Mutations in a minibinder against a PAAR domain-containing protein

The target was a PAAR domain-containing protein from Burkholderiaceae.

Target sequence: MRRFYLKVGDKSSTGGTIIGAIPSCIHHGTPLTFLGAQVVCSACGSTGRIVPKGPRWPDNMMGKEAALDGDLCACNCYPHPVMLASQSTMSQRFESHHLTDRASLATALR

Starting binder: SDEMKAYYFNLFFQLYLRYQNREPEGDIEEIREKVKSFLKNHPKFRKDFEKFQERHDFPDFFQ

Structure prediction before any mutation:
Amino acid sequence: MRRFYLKVGDKSSTGGTIIGAIPSCIHHGTPLTFLGAQVVCSACGSTGRIVPKGPRWPDNMMGKEAALDGDLCACNCYPHPVMLASQSTMSQRFESHHLTDRASLATALR
Amino acid sequence: SDEMKAYYFNLFFQLYLRYQNREPEGDIEEIREKVKSFLKNHPKFRKDFEKFQERHDFPDFFQ
């Protein structure tokens, strides 16, 4: 399984737009985003933040952690919208045995 | 140390990002040489780089 990196301008399932950038981490002309980055959610009229959902490997992206497709937008929408990647080349890779739970993934990262 | 781990994770990610951009005239060669030098001076982190490559589906571009 692969989870693709999110970028500035990527959308949530309700049409929210990522605005938080890592200016020095450019992927094909567009900054990567990060966990905790702001998302403007027009559907509910609030500004949300990207929160983690699902497995991830640790990255250090100029001091930020990766935001990946399938992460959630913590805004006033309920249920929280799902973040959608616009690209399919840059990803983290997981084998089936890595997908049991977050505690098992943390142990595997050692 | 935690500072060393932060340094090499970011350095590995910066190399990965350059490969993803496929910019032949960018700074990829400078970053590649930094990674090579780091692993030469700190050979105990070679396994960490191999894990990073596997986790990002990032083949060895040094060879």
């Amino acid at each position: 399984m692969r989870r693709f990196y999110l970028k500035v301008g990527d959308k949530s399932s309700t049409g929210g737009t990522i605005i938080g950038a890592i200016p020095s981490c450019i992927h094909h002309g567009t900054p990567l985003t990060f966990l905790g980055a702001q998302v403007v959610c027009s559907a509910c009229g609030s500004t949300g933040r990207i929160v983690p959902k699902g497995p991830r490997w640790p990255d250090n992206m100029m001091g930020k952690e990766a935001a990946l497709d399938g992460d959630l937008c913590a805004c006033n929408c309920y249920p929280h919208p799902v973040m959608l990647a616009s690209q399919s080349t840059m990803s983290q890779r997981f084998e089936s045995h890595h997908l049991t739970d977050r505690a098992s993934l943390a142990t595997a990262l050692r | 140390s935690d500072e060393m781990k932060a340094y090499y994770f970011n350095l590995f990610f910066q190399l990965y990002l350059r490969y993803q951009n496929r910019e032949p005239e960018g700074d990829i060669e400078e970053i590649r040489e930094k990674v090579k030098s780091f692993l030469k001076n700190h050979p105990k982190f070679r396994k960490d780089f191999e894990k990073f490559q596997e986790r990002h589906d990032f083949p060895d571009f040094f060879q």

None of these binders was made or assayed, and all structures and binding effects are computed predictions.

1. L17E replaced a first-helix leucine that lay against the target's C25, H27 and M90. The sequence containing it was predicted to bind more loosely than the starting design, which remained the reference. E17 kept C25 and hydrogen-bonded to the target's I26 backbone but lost H27 and M90, and binder A6 and N10 let go of the target's N60. A charge was probably ill suited to this largely nonpolar patch.

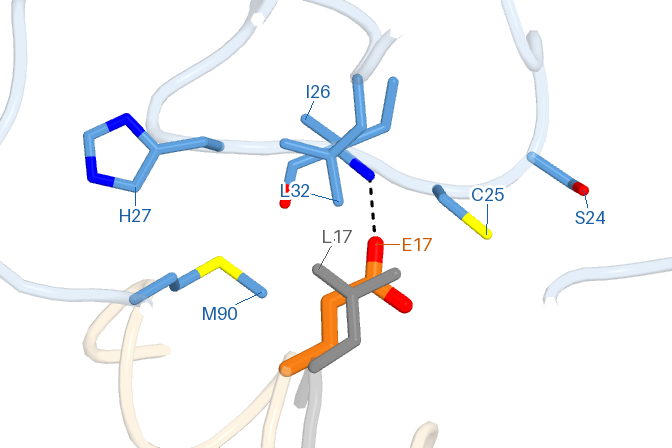
L17E beside target C25, I26, H27 and M90, with the old side chain gray, the new one orange and target residues blue. Only one of the repeated predictions is pictured each time, with dashes for its possible hydrogen bonds; a bond that most other predictions lack is treated as absent in the text.

2. E54Y altered a third-helix glutamate that only grazed the target's R93. Introducing it sharply lowered predicted affinity. No reliable complex emerged, and so faint an original contact hardly explained the loss.

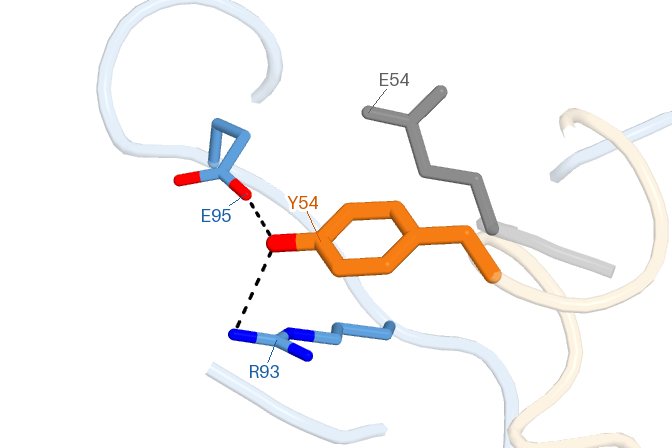
E54Y with target R93 and E95.

3. F45Y/R46K/R55H/F62L changed three residues with no lasting target contact, along with R55, which rested on the target's W57 and shared a backbone hydrogen bond with its R93. Under these mutations, computed affinity went down. H55 preserved both interactions and the other three stayed off the interface, leaving the cause unclear.

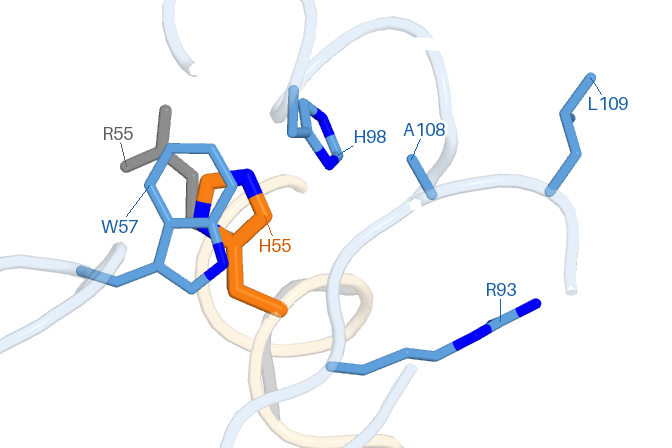
R55H with target residues including W57 and R93.

4. N21Q lengthened a first-helix amide that hydrogen-bonded to the backbone of the target's I26 and H28. The change was predicted to hurt binding. Q21 reached the same partners, so the contacts offered no explanation, although a longer, more flexible side chain may cost more to hold in place.

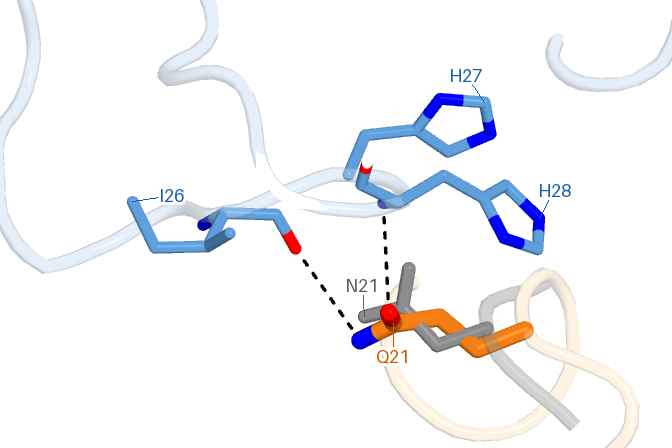
N21Q with target I26, H27 and H28.

5. Y16I removed a first-helix tyrosine that leaned on the target's M90 and hydrogen-bonded to its S91 backbone. The prediction was that this rendered the binder less potent than the reference. I16 retained M90 but could not make the hydrogen bond, a plausible source of the loss. New bonds from binder Q20 to the target's H27 and T89 apparently did not compensate.

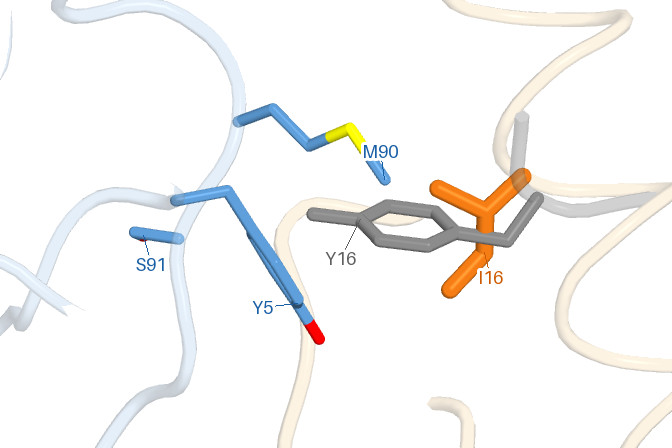
Y16I with target Y5, M90 and S91.

6. F9Q replaced a first-helix phenylalanine that brushed the target's P58 and N60. The mutant's predicted affinity increased, and it became the reference. Q9 made the same marginal contacts, so no new interaction accounted for the gain. A polar amide may simply have suited the edge of the interface better than a ring with little to cover.

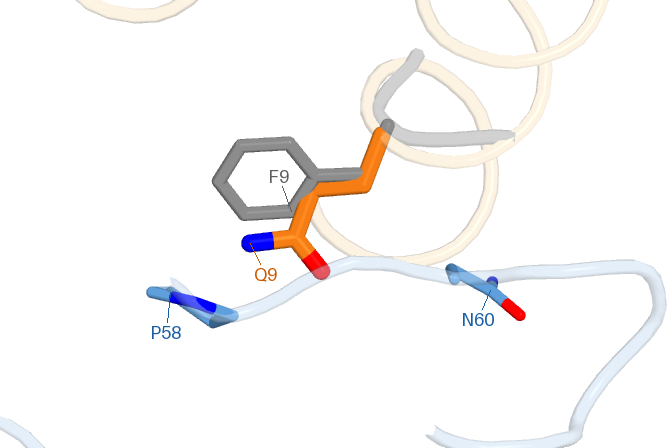
F9Q with target P58 and N60.

7. N21A/E54Q/R55Q/D57N altered N21, bonded to the target's I26 and H28; E54 and R55, beside its R93, with R55 also on W57; and the loop residue D57, salt-bridged to its R2. This sequence was predicted to bind far more loosely, and the reference stood. No dependable pose was found. Removing both the N21 amide and the D57 charge could have loosened separate anchors, but neither mutation was tested alone.

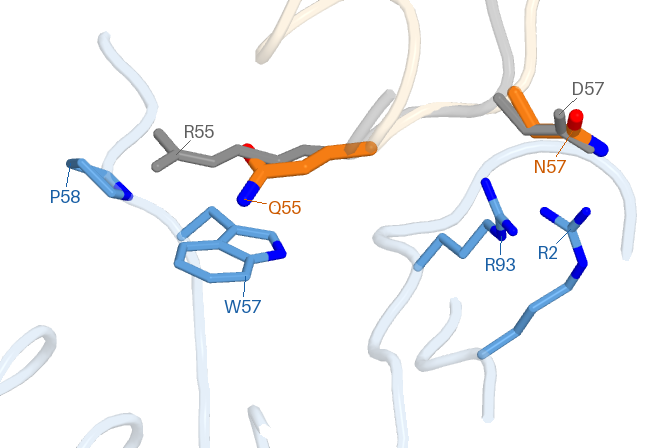
R55Q and D57N, laid onto the earlier design's pose, with target R2, W57, P58 and R93.

8. A6V/F13R/Q20F/E54N changed A6, whose backbone bonded to the target's N60; F13, nestled among its Y5, L32, D59, M61 and M90; Q20, bonded to its H28 and T89; and the peripheral E54. Introducing the set greatly lowered computed affinity. The complex could not be modelled with confidence. Burying a charge at position 13 and losing the amide at 20 were plausible but unseparated causes.

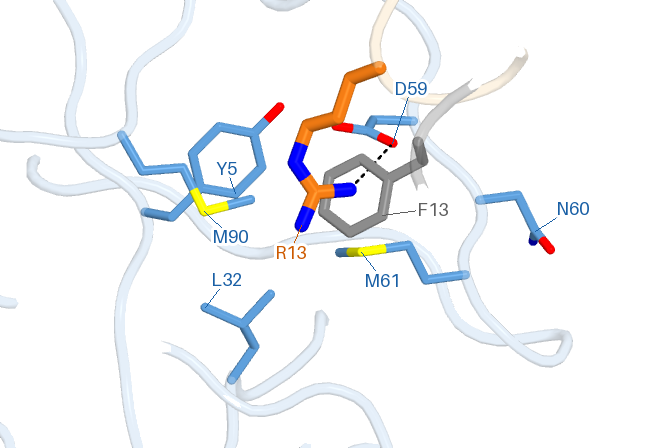
F13R with target Y5, L32, D59, N60, M61 and M90.

9. A6H enlarged the first-helix alanine whose backbone bonded to the target's N60. Under this mutation, predicted affinity held steady, and the reference was kept. H6 made the same bond, as expected of an interaction that needs no side chain.

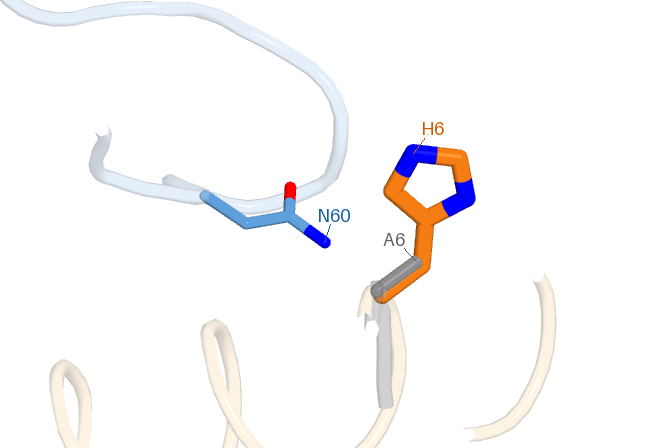
A6H with target N60.

10. Q14E/Y16Q/L17V/R55H altered Q14, at the fringe of the target's C25 and M62; Y16 and L17, both on its M90, with L17 also on C25 and H27; and R55, against its W57 and R93. The combination was predicted to hurt binding badly. E14 made no lasting contact, Q16 lost the bond to the target's S91, and V17 only skimmed I26 and M90, while H55 kept the old contacts. Thinner packing along the first helix probably contributed, though no single mutation could be blamed.

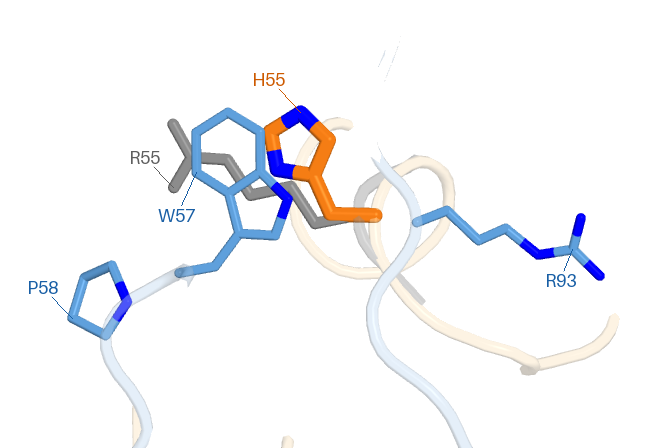
R55H with target W57, P58 and R93.

11. E54D shortened the glutamate that grazed the target's R93. It left the binder about as potent as the reference in the prediction, and was not adopted. D54 formed a salt bridge with that arginine, but an ion pair at the rim may repay little more than the cost of shedding its water.

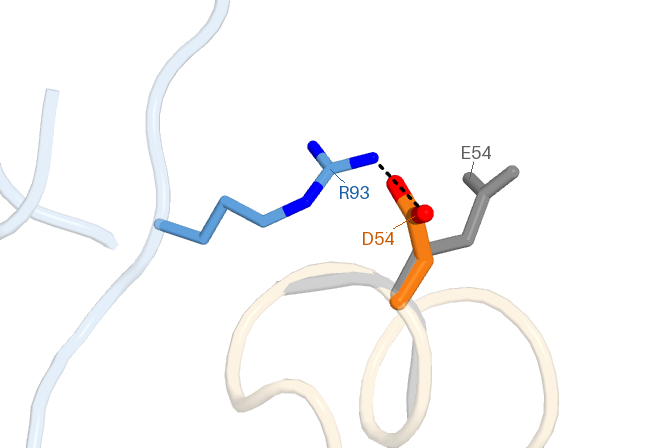
E54D with target R93.

12. D57E lengthened the loop aspartate that paired with the target's R2 and lay against its R93. The mutant's computed affinity was maintained, and the reference was unchanged. E57 formed salt bridges with both arginines, suggesting that either acid served here and that the extra pairing added little.

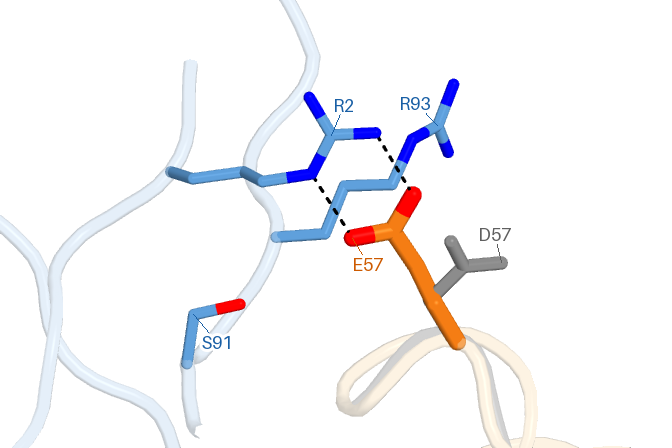
D57E with target R2, S91 and R93.

13. Y16D put an acid in place of the tyrosine that met the target's M90 and S91. The sequence containing it was predicted to bind much more loosely. D16 lost the S91 bond and scarcely reached M90, and binder Q20 lost its bond to the target's T89. A short, charged side chain was probably a poor cover for methionine.

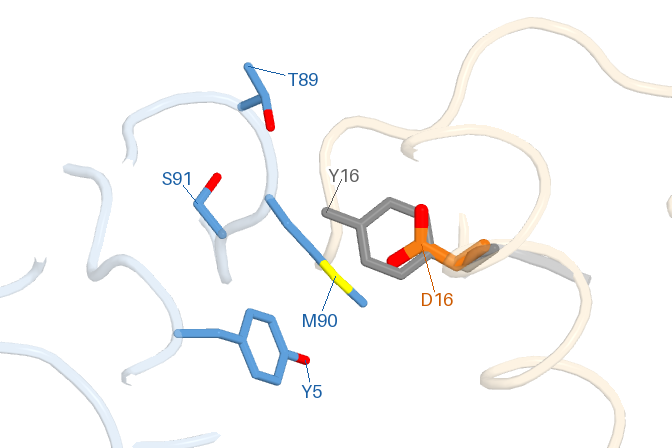
Y16D with target Y5, T89, M90 and S91.

14. Y16L replaced the same tyrosine, with its M90 packing and S91 hydrogen bond to the target. Introducing leucine lowered predicted affinity, though less than aspartate had. Like isoleucine, it kept M90 and gave up S91. The series suggested that nonpolar bulk supplied part of tyrosine's contribution and the hydrogen bond another part.

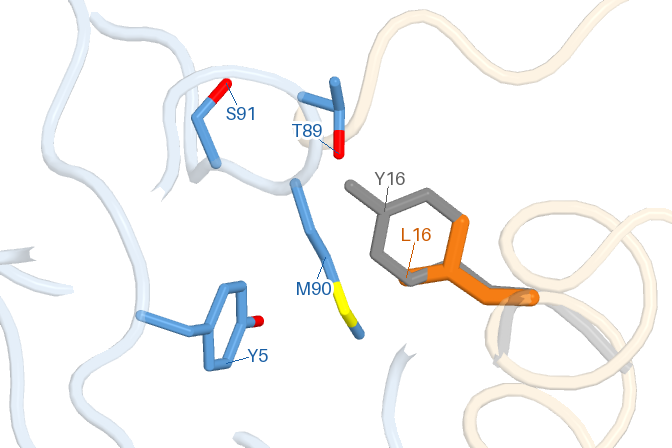
Y16L with target Y5, T89, M90 and S91.

15. L17F enlarged the leucine seated on the target's C25, H27 and M90. Under this mutation, computed affinity went down steeply. F17 kept those partners and added the target's I26 and L32, while binder F13 lost the target's D59. The ring may have crowded the site and displaced its neighbor, so wider contact need not have meant a better fit.

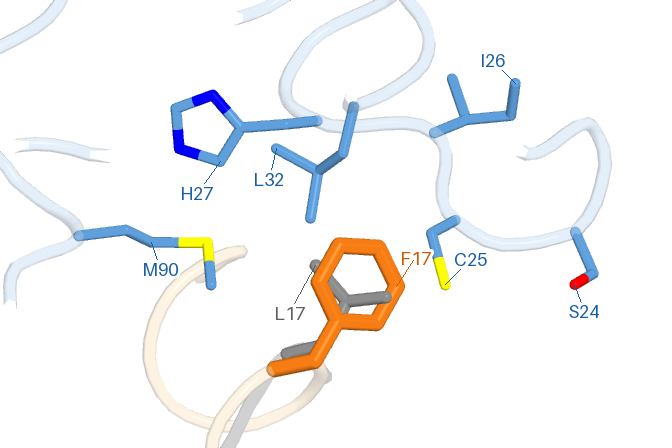
L17F with target S24, C25, I26, H27, L32 and M90.

16. F13V shrank the first-helix ring lodged among the target's Y5, L32, D59, M61 and M90. The change was predicted to hurt binding. V13 touched only D59 and M61, and the binder's contacts around the target's N60 rearranged. Valine was probably too small to fill the pocket.

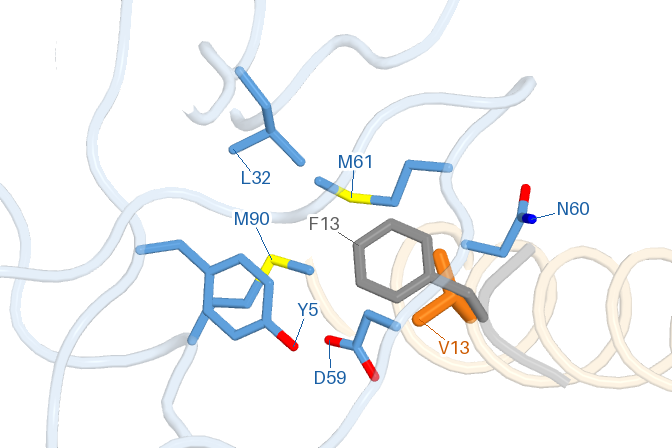
F13V with target Y5, L32, D59, N60, M61 and M90.

17. N10T/L17F/F52Y/D57R changed N10, which lay on the target's N60 and M62 and bonded to the M62 backbone; L17, on its C25, H27 and M90; F52, near its D59; and D57, paired with its R2. The binder was predicted to be far less potent than the reference. No credible pose resulted. L17F had been very costly alone, and R57 might also have repelled the target's R2 and R93.

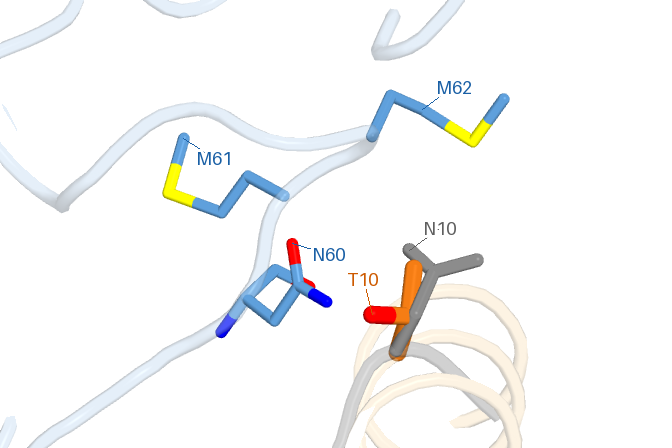
N10T, laid onto the earlier design's pose, with target N60, M61 and M62.

18. Y16L/Y19L/R55N/H56R altered Y16, on the target's M90 and S91; Y19, which had no lasting contact; R55, against its W57 and R93; and the loop residue H56, hydrogen-bonded to its Y5 and D59. The mutant's predicted affinity increased, and it became the reference. L16 kept only M90, L19 stayed clear, and N55 preserved the old contacts. R56 gave up Y5 but lay against the target's W57, bonded to its P58 backbone and formed a salt bridge with its D59. Because Y16L alone had been unfavorable, the gain presumably came from the other mutations or their combination. The arginine's contacts made it an attractive explanation, but it was never isolated.

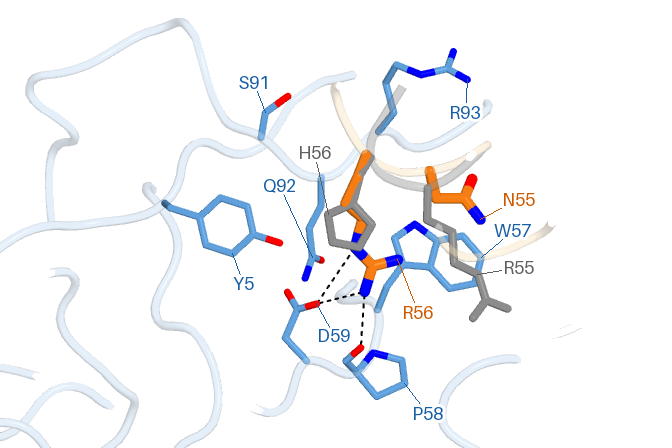
H56R and R55N with target residues including Y5, W57, P58, D59 and R93.

The best design was this last mutant, F9Q/Y16L/Y19L/R55N/H56R relative to the start. It was predicted to bind far better than the starting binder, through a confidently modelled interface.

Final binder: SDEMKAYYQNLFFQLLLRLQNREPEGDIEEIREKVKSFLKNHPKFRKDFEKFQENRDFPDFFQ

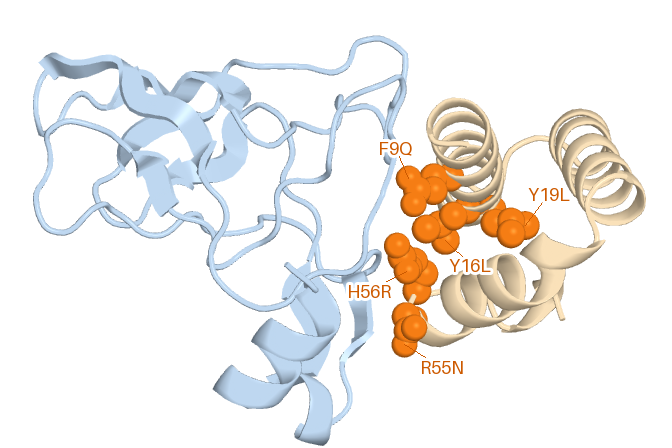
The final complex, with the target pale blue, the binder pale orange and side chains that differ from the start as orange spheres.

The predictions favored a first helix with closely fitted nonpolar side chains: phenylalanine at binder position 13 for the target's Y5, L32, M61 and M90, and leucine at 17 for its C25, H27 and M90. Position 16 needed bulk against the target's M90, with tyrosine best in single comparisons and leucine acceptable in the final combination. Amides at binder positions 10, 20 and 21 supplied hydrogen bonds to the target's M62, T89 and I26 to H28 loop, with asparagine preferred to glutamine at 21. At the rim, glutamine was favored over phenylalanine at 9.

In the binder's later loop, the best model paired an acid at 57 with the target's R2 and an arginine at 56 with its D59 and W57, while the backbone at 55 bonded to its R93. The predictions argued against acids at 16 or 17, a ring at 17, valine at 13 and tyrosine at 54, and added salt bridges to the target's R93 brought no clear benefit.